Engineer: The target is a bacterial protein-tyrosine-phosphatase, and the binder is a minibinder of 73 residues.
Target sequence: MAVTRVCFVCLGNICRSPTAEGVFRHLVEEAGLSGAFEIDSAGTAAYHAGESPDRRSAATARRRGVPLGGRARQFVREDFGRFDHVLAMDRANLEALRRLAPSEKARAKVRLLRDHDPRAPAEAEVPDPYYGGPDGFDDVFDICMAACRGLLDELRGR
Starting binder, the first parent: SITLNAIIDAYKAFVRHEAQFEKRLAELIHRYVKEGDPEALDEIKELLEFHRDEFEKQMKWLVQLVEKYIAEQ

Predicted complex (target, then binder):
Amino acid sequence: MAVTRVCFVCLGNICRSPTAEGVFRHLVEEAGLSGAFEIDSAGTAAYHAGESPDRRSAATARRRGVPLGGRARQFVREDFGRFDHVLAMDRANLEALRRLAPSEKARAKVRLLRDHDPRAPAEAEVPDPYYGGPDGFDDVFDICMAACRGLLDELRGR
Amino acid sequence: SITLNAIIDAYKAFVRHEAQFEKRLAELIHRYVKEGDPEALDEIKELLEFHRDEFEKQMKWLVQLVEKYIAEQ
């Protein structure tokens, strides 16, 4: 069975993309599909490289039963050869990834995460919770859950 | 290889974060001054400390991008 490789990308790889990664991994595990997916996250910027997920994101996800892990890293040009789907959190992420892509084939792998949420408006984004209050992290978690459910349904052929 | 667009993108990300910081700070100041919420003062302190650390990281990264661009010319 072929493995589908998915990478979630935001700016710093400490809030939004680790949450999306954790949520998607959780949904894949619940569906009994862990062997069918390789799941990662990265950032368009490097200045948080090596850091754990933001404590606020991690606490929110943990309270929801979805522990977050991994270390922040920058998405690099070579990653386009590793992944089948590259999911951007917002349009700034999308544009940066598309500029980095070495070919039209690679550029075509990049989509907004929320484009996979059938209930979201067109071109909806995952808002950056970084400077906001605690409600922003719950909002990001809920958005990631809805979008990742839609993503999984699409990738498994539903 | 570093392009000028990569530097511009990094600068735009910094500008968006500064706008978010200003908005949040204004909200907390309003809660303290107008609503009398004493917890807002502790939140302001935490926000300022958080922002200081983030600003330093982002500036270092921007400087590194510019230095790399110059070196590649």
């Amino acid at each position: 069975m072929a493995v589908t490789r998915v990478c979630f990308v935001c700016l710093g790889n400490i809030c939004r993309s680790p949450t999306a990664e954790g949520v998607f991994r959780h949904l894949v595990e619940e569906a009994g599909l862990s062997g069918a997916f390789e799941i990662d996250s990265a950032g368009t910027a490097a200045y948080h490289a090596g850091e754990s997920p933001d404590r606020r994101s991690a606490a929110t996800a943990r309270r929801r039963g979805v522990p977050l892990g991994g270390r922040a890293r920058q998405f690099v040009r070579e990653d386009f050869g590793r992944f089948d789907h590259v999911l951007a959190m917002d349009r700034a992420n999308l544009e940066a990834l598309r500029r980095l892509a070495p070919s039209e084939k690679a550029r075509a792998k990049v989509r907004l995460l929320r484009d996979h949420d059938p209930r979201a408006p067109a071109e909806a984004e995952v808002p950056d919770p970084y400077y906001g209050g605690p409600d922003g992290f719950d909002d990001v978690f809920d958005i990631c859950m809805a979008a990742c459910r839609g993503l999984l349904d699409e990738l498994r052929g539903r | 290889s570093i392009t000028l667009n990569a530097i511009i993108d990094a600068y735009k990300a910094f500008v968006r974060h500064e706008a978010q910081f200003e908005k949040r700070l204004a909200e907390l100041i309003h809660r303290y001054v107008k609503e009398g919420d004493p917890e807002a003062l502790d939140e302001i302190k935490e926000l300022l400390e958080f922002h200081r650390d983030e600003f330093e990281k982002q500036m270092k990264w921007l400087v590194q991008l510019v230095e790399k661009y110059i070196a590649e010319q």
All structures and binding effects discussed here are computed, not measured, and may be wrong. The first mutant is Q20K/R24M, with both replacements in the binder's helix 1. How does it fare?

Analyst: It is predicted to be strongly damaging, so the parent stays. In the parent, Gln20 rests on the target's Tyr131, and Arg24 covers target Tyr131 and Gly132. Lys20 keeps its contact and adds a salt bridge with target Asp128, while Met24 reaches only Gly132. A possible reason is that Met gives up Arg's charge and polarity, but the two replacements aren't separated.

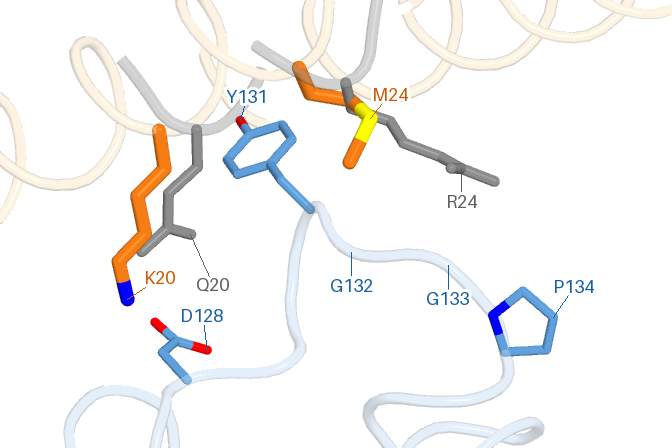
Q20K and R24M near target Asp128, Tyr131 and Gly132, with old side chains gray, new ones orange and target residues blue. Only one of the repeated predictions is pictured each time, with dashes for its possible hydrogen bonds; the text goes by what most predictions agree on, which may be fewer bonds.

Engineer: What does F21M/R24Y do, again in helix 1?

Analyst: This mutant is predicted to be tolerated, with no real change, and the parent is kept. Phe21 lies against target Tyr131, and so does Met21. Tyr24 holds Arg24's contacts with target Tyr131 and Gly132 and extends to Gly133. Elsewhere, binder Gln20 gains a hydrogen bond to the backbone of target Asp128, while binder Glu54 loses one to target Tyr47. Those shifts may roughly cancel.

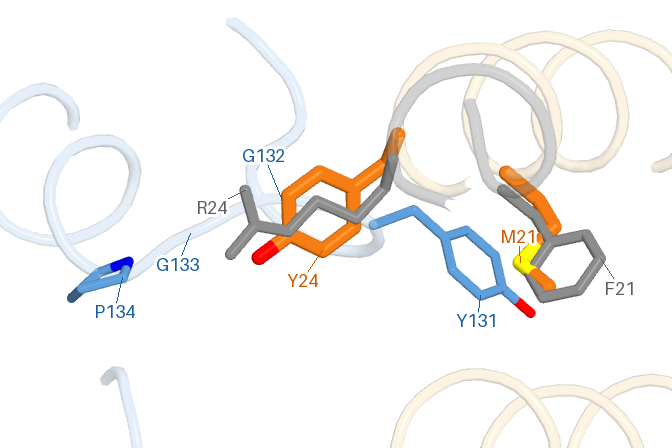
F21M and R24Y beside target Tyr131, Gly132 and Gly133.

Engineer: Now R24L/Q58I, which pairs helix 1 with a helix 2 position facing target Tyr47.

Analyst: Damaging, according to the predictions, so the parent remains. Leu24 still touches target Tyr131 but loses Gly132. Ile58 contacts target Tyr47, as Gln58 did. Leu, like Met, lacks Arg's charge and polarity, which may matter at position 24, although Ile58 could share the blame.

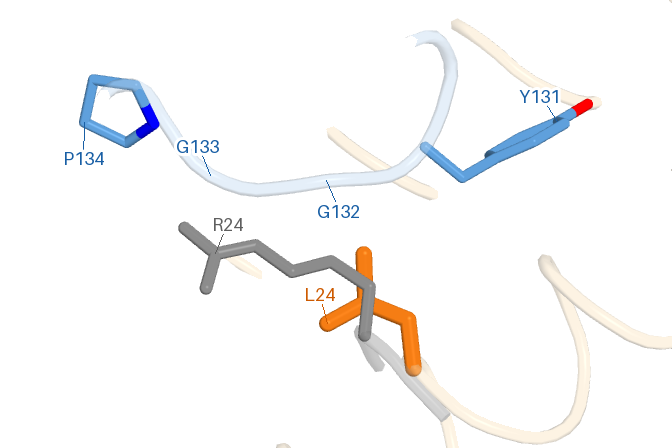
R24L beside target Tyr131 and Gly132.

Engineer: Next is R16I/W61F. Arg16 is in helix 1 and Trp61 is in helix 2. What happens?

Analyst: The pair is predicted to be strongly damaging, and the parent is unchanged. Arg16 only grazes target Ala92, whereas Trp61 covers target Ala45 and Tyr47. The mutant's binding arrangement can't be modelled reliably, so its new contacts are unknown. One inference is that Phe, smaller than Trp and without its polar N–H group, is a poorer match for this loop.

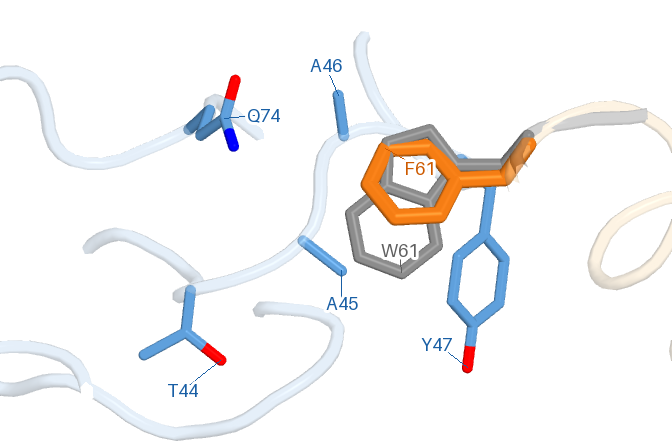
W61F laid onto the earlier design's pose, near target Ala45 and Tyr47.

Engineer: And H17Q/K57F, one replacement in each helix?

Analyst: Strongly damaging, by prediction; the parent stands. His17 hydrogen-bonds to target Asp128 and rests on Tyr131. Lys57 lies along target Tyr47 and forms a salt bridge with target Glu51. No trustworthy arrangement emerges for the mutant. Phe57 has no charge to offer Glu51, which may explain part of the loss, but the effect of Gln17 can't be isolated.

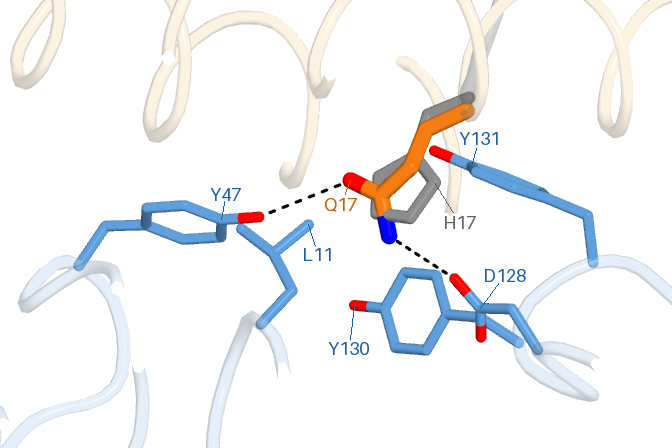
H17Q near target Asp128, Tyr131 and Tyr47.

Engineer: Consider R24K/E54L. Glu54 sits in helix 2, facing the target's Tyr47, His48 and Tyr130.

Analyst: The predictions call this mutant tolerated, about level with the parent, which is retained. Lys24 merely skims target Tyr131, Gly132 and Gly133. Leu54 loses Glu54's hydrogen bonds to Tyr47, His48 and Tyr130, yet it still covers both tyrosines and reaches Tyr131. The backbone of binder Phe50 gains a hydrogen bond to target Tyr130, while binder His51 loses one to Tyr131. Added nonpolar contact may offset the lost polar ones.

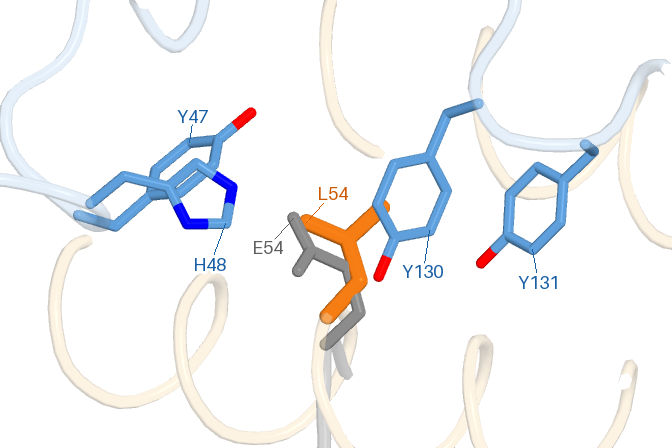
E54L beside target Tyr47, His48, Tyr130 and Tyr131.

Engineer: What about D9P/F50W, the first in helix 1 and the second in helix 2?

Analyst: It is predicted to be damaging, leaving the parent in place. Asp9 forms a salt bridge with target Arg99, but Pro9 can only rest against it. Phe50 touches target Arg56, Tyr130 and Tyr131, whereas Trp50 keeps Arg56 alone. Losing the negative charge opposite Arg99 is a plausible cause, though Trp50's reduced contact may contribute.

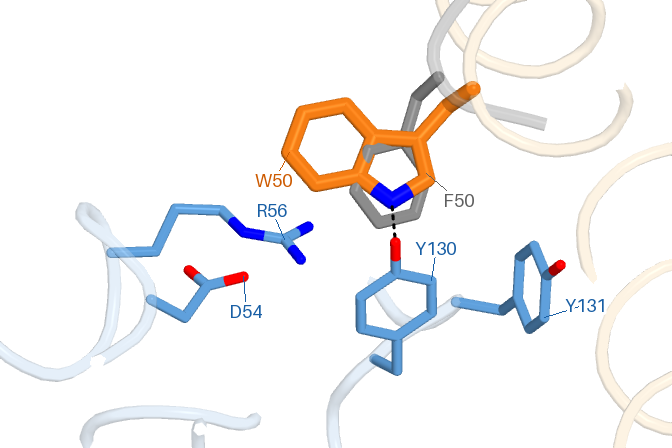
F50W near target Arg56, Tyr130 and Tyr131.

Engineer: Then H17N/Q20R, both in helix 1 near target Asp128.

Analyst: This one is predicted to be advantageous and becomes the new parent. Asn17 gives up His17's contacts with target Asp128 and Tyr131 and hydrogen-bonds to Tyr47 instead. Arg20 keeps Gln20's contact with Tyr131 and adds both packing and a salt bridge at Asp128. Binder Arg16 also settles against target Ala92. Arg20's positive charge suits Asp128, but Lys20 forms a similar bridge in a losing pair, so the gain can't be assigned to Arg20 alone.

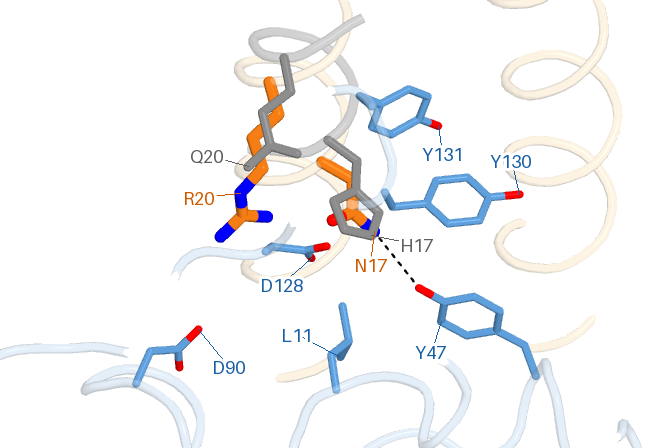
H17N and Q20R near target Tyr47, Asp128 and Tyr131.

Engineer: With Asn17 and Arg20 in the parent, how does Q58M/W61Y behave in helix 2?

Analyst: Tolerated is the prediction, with no clear difference, so the parent stays. Met58 keeps Gln58's contact with target Tyr47. Tyr61 covers target Ala45, Ala46 and Tyr47, as Trp61 does here, and adds hydrogen bonds to Gln74 and the backbone of Ala46. Binder Ile2 now meets target Arg77, and Asn17 meets Tyr131. Against that, binder Lys12 comes near the like-charged target Arg99, and Arg16 leaves Ala92. The gains and losses may balance.

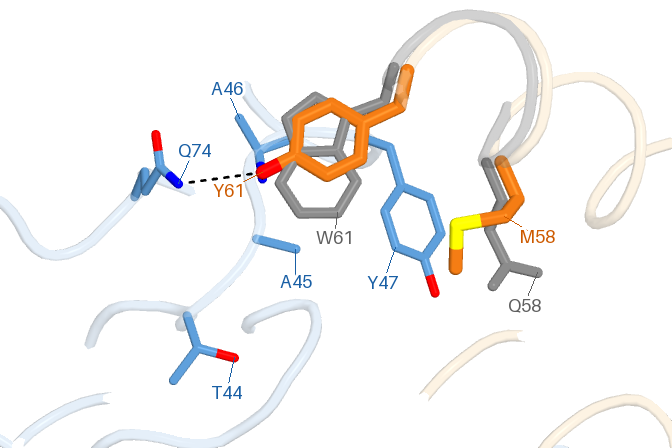
Q58M and W61Y near target Ala45, Ala46, Tyr47 and Gln74.

Engineer: How about R20H/W61F, across the two helices?

Analyst: The predicted effect is strongly damaging, and the parent is kept. Arg20 pairs with target Asp128 and touches Tyr131; Trp61 covers target Ala45, Ala46 and Tyr47. The mutant has no dependable modelled arrangement. His is smaller than Arg and usually carries less positive charge, so it may serve Asp128 less well. Phe61 also appears in an earlier losing pair, but neither case isolates it.

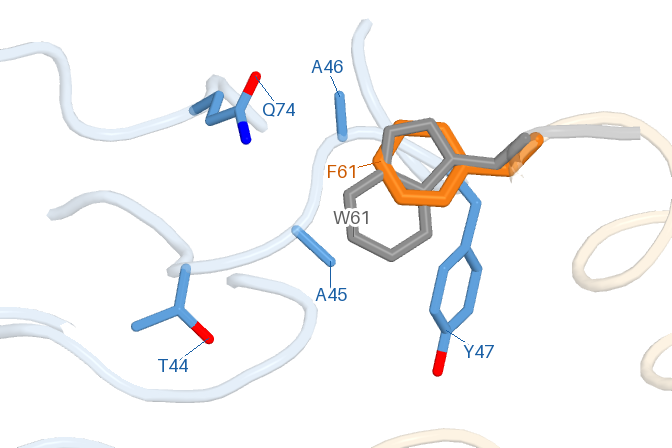
W61F near target Ala45, Ala46 and Tyr47.

Engineer: A13F/F21L enlarges one helix 1 side chain and trims another. What is the result?

Analyst: Strongly damaging, the predictions say, so the parent is unchanged. Ala13 sits against target Leu11, and Phe21 against target Tyr131. Neither new contact can be described with confidence. Phe is far bulkier than Ala and may not fit beside Leu11, though Leu21 could also contribute.

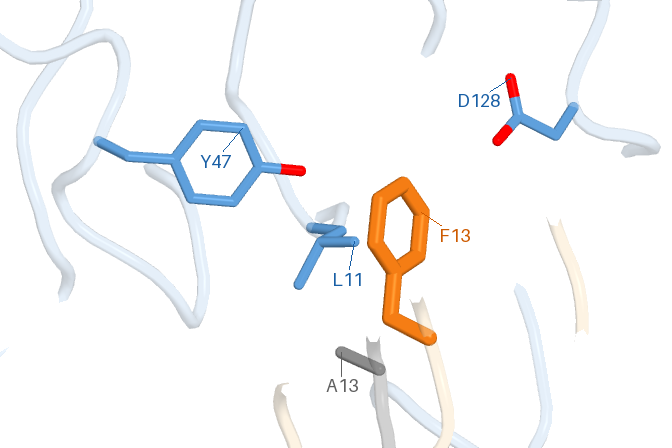
A13F near target Leu11, Tyr47 and Asp128.

Engineer: And F21L/L47I, where both positions face target Tyr131?

Analyst: That mutant is predicted to be damaging, and the parent holds. Leu21 and Ile47 both still touch Tyr131, while binder Arg20 loses its packing there. These contacts don't adequately explain the drop, and the pair doesn't show which replacement matters more.

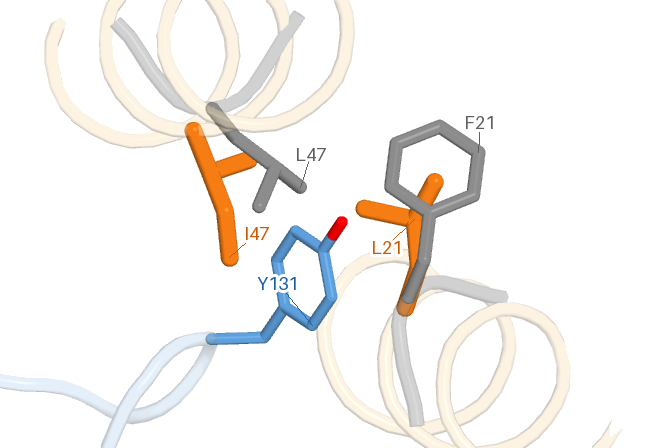
F21L and L47I against target Tyr131.

Engineer: Next comes L47F/E54L, both in helix 2.

Analyst: Here the prediction is strongly damaging; the parent remains. Phe47 stays on target Tyr131. Leu54 still covers target Tyr47, Tyr130 and Tyr131, but Glu54's hydrogen bonds to Tyr47, His48 and Tyr130 are gone. Binder Arg16 also loses Ala92, and His51 its hydrogen bond to Tyr131. Because E54L is tolerated alongside R24K in the first parent, the bulkier Phe47 may be part of the problem, but the backgrounds differ.

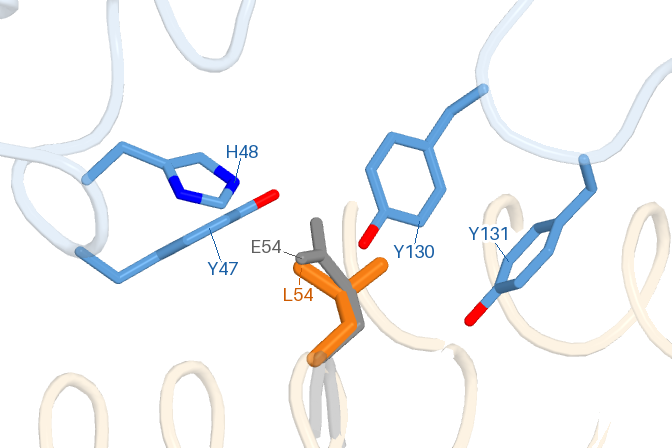
E54L beside target Tyr47, His48, Tyr130 and Tyr131.

Engineer: What follows from R20I/R24N, which replaces two helix 1 arginines?

Analyst: A strongly damaging effect is predicted, so the parent stays. Arg20 bridges to target Asp128 and packs on Tyr131, while Arg24 covers Tyr131 and Gly132. The mutant's own contacts can't be modelled reliably. Ile20 cannot pair with Asp128's charge, a likely contributor, although Asn24 changes at the same time.

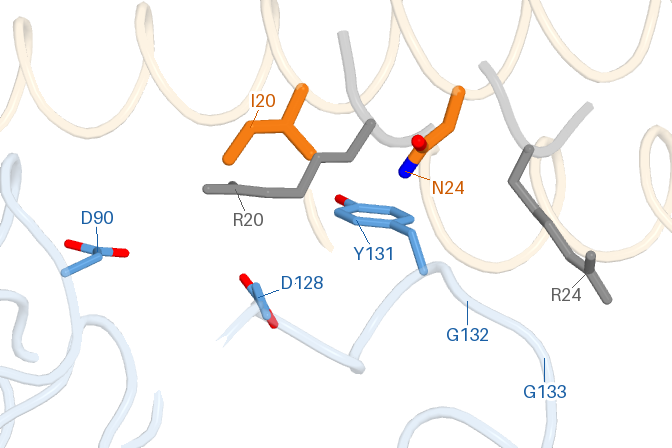
R20I and R24N near target Asp128, Tyr131 and Gly132.

Engineer: Does N17D/R20A change the picture around target Asp128?

Analyst: It is predicted to be strongly damaging, and the parent is retained. Asp17 keeps the hydrogen bond to target Tyr47 and touches Tyr131, but lies close to the like-charged Asp128. Ala20 still meets Tyr131 but loses Arg20's salt bridge and packing at Asp128. Binder Gln58 gains a hydrogen bond to Tyr47 as Glu54 loses one. The likely cost is electrostatic: a negative neighbour for Asp128 arrives as its positive partner leaves.

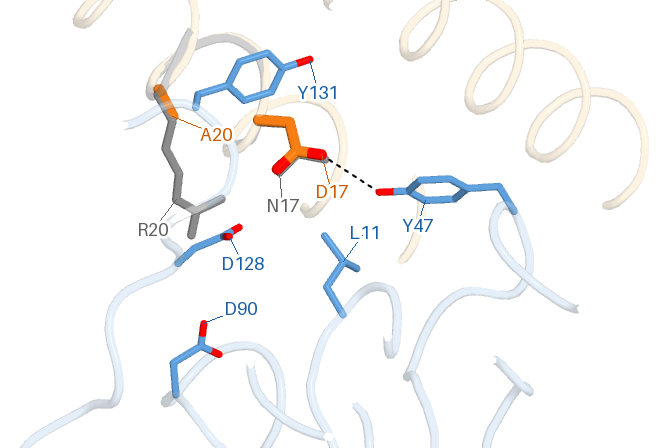
N17D and R20A near target Tyr47, Asp128 and Tyr131.

Engineer: Now F50N/Q58M in helix 2. Phe50 rests on target Arg56 in this parent.

Analyst: Advantageous, by prediction, and this mutant becomes the new parent. Asn50 makes only marginal contact with target Arg56, Tyr130 and Tyr131. Met58 keeps Gln58's place on target Tyr47. Two hydrogen bonds disappear: binder His51 to Tyr131 and binder Glu54 to Tyr130. The contacts therefore don't explain the improvement, nor do they show which replacement provides it.

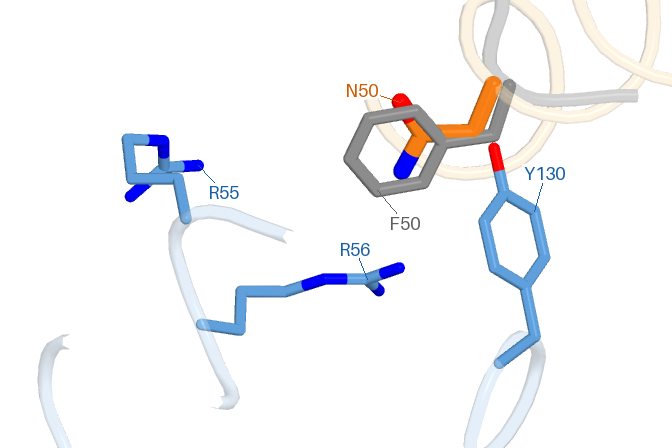
F50N near target Arg56 and Tyr130.

Engineer: From that parent, what does N50E/K57H do?

Analyst: Strongly damaging, as predicted, so the parent stands. Asn50 barely meets the target, while Lys57 packs on target Tyr47 and bridges to Glu51. The mutant yields no reliable arrangement. His57 is usually less positively charged than Lys and may pair more weakly with Glu51, but Glu50 isn't tested separately.

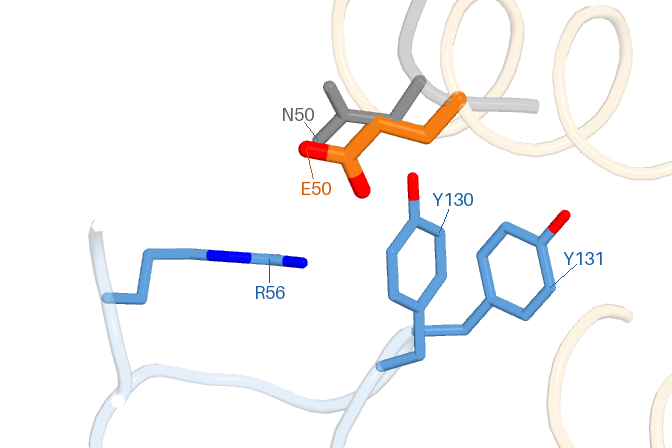
N50E laid onto the earlier design's pose, near target Arg56, Tyr130 and Tyr131.

Engineer: Which design is the best overall?

Analyst: The parent carrying H17N/Q20R/F50N/Q58M, which is predicted to be far better than the starting binder.
Final binder: SITLNAIIDAYKAFVRNEARFEKRLAELIHRYVKEGDPEALDEIKELLENHRDEFEKMMKWLVQLVEKYIAEQ

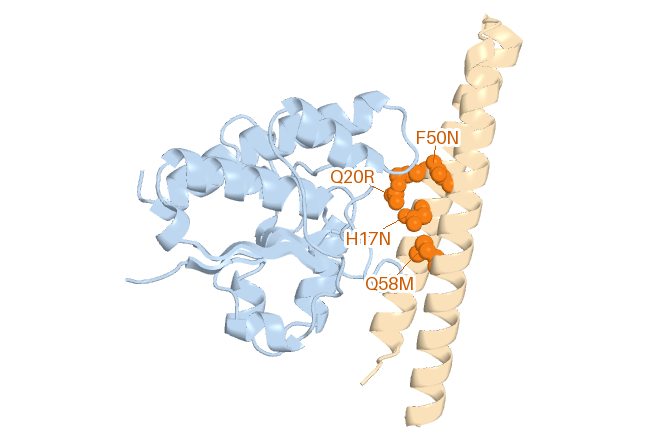
The whole final complex, with the target pale blue, the binder pale orange and the side chains changed from the start shown as orange spheres.

Engineer: What does this target want from a binder?

Analyst: The predictions favor two helices gripping target Tyr47 and Tyr131, with charges matched around them. In helix 1, they favor Asp9 opposite target Arg99, small Ala13 beside Leu11, and Arg20 opposite Asp128. Asn17 belongs to a winning pair, whereas Gln17 and Asp17 appear in losing ones. At position 24, Arg, Tyr and Lys are all compatible with good predictions; Met, Leu and Asn occur only in losing pairs.

Toward Tyr131, Phe21 and Leu47 are the safer choices. Met21 is tolerated, but Leu21, Ile47 and Phe47 appear only in losing pairs. In helix 2, Lys57 suits Glu51, and Trp61 or Tyr61 suits the Ala45–Tyr47 loop, where Phe61 fails in both its pairs. Glu54 offers hydrogen bonds, but the evidence on Leu54 is mixed. Met58 fits against Tyr47, and Asn50 accompanies it in the best design for reasons the contacts leave open.

Above all, avoid removing the charges facing Arg99, Glu51 and Asp128, placing a negative charge near Asp128, or adding bulk at position 13. Most of these replacements were modelled in pairs, so each remains a lead rather than an isolated effect.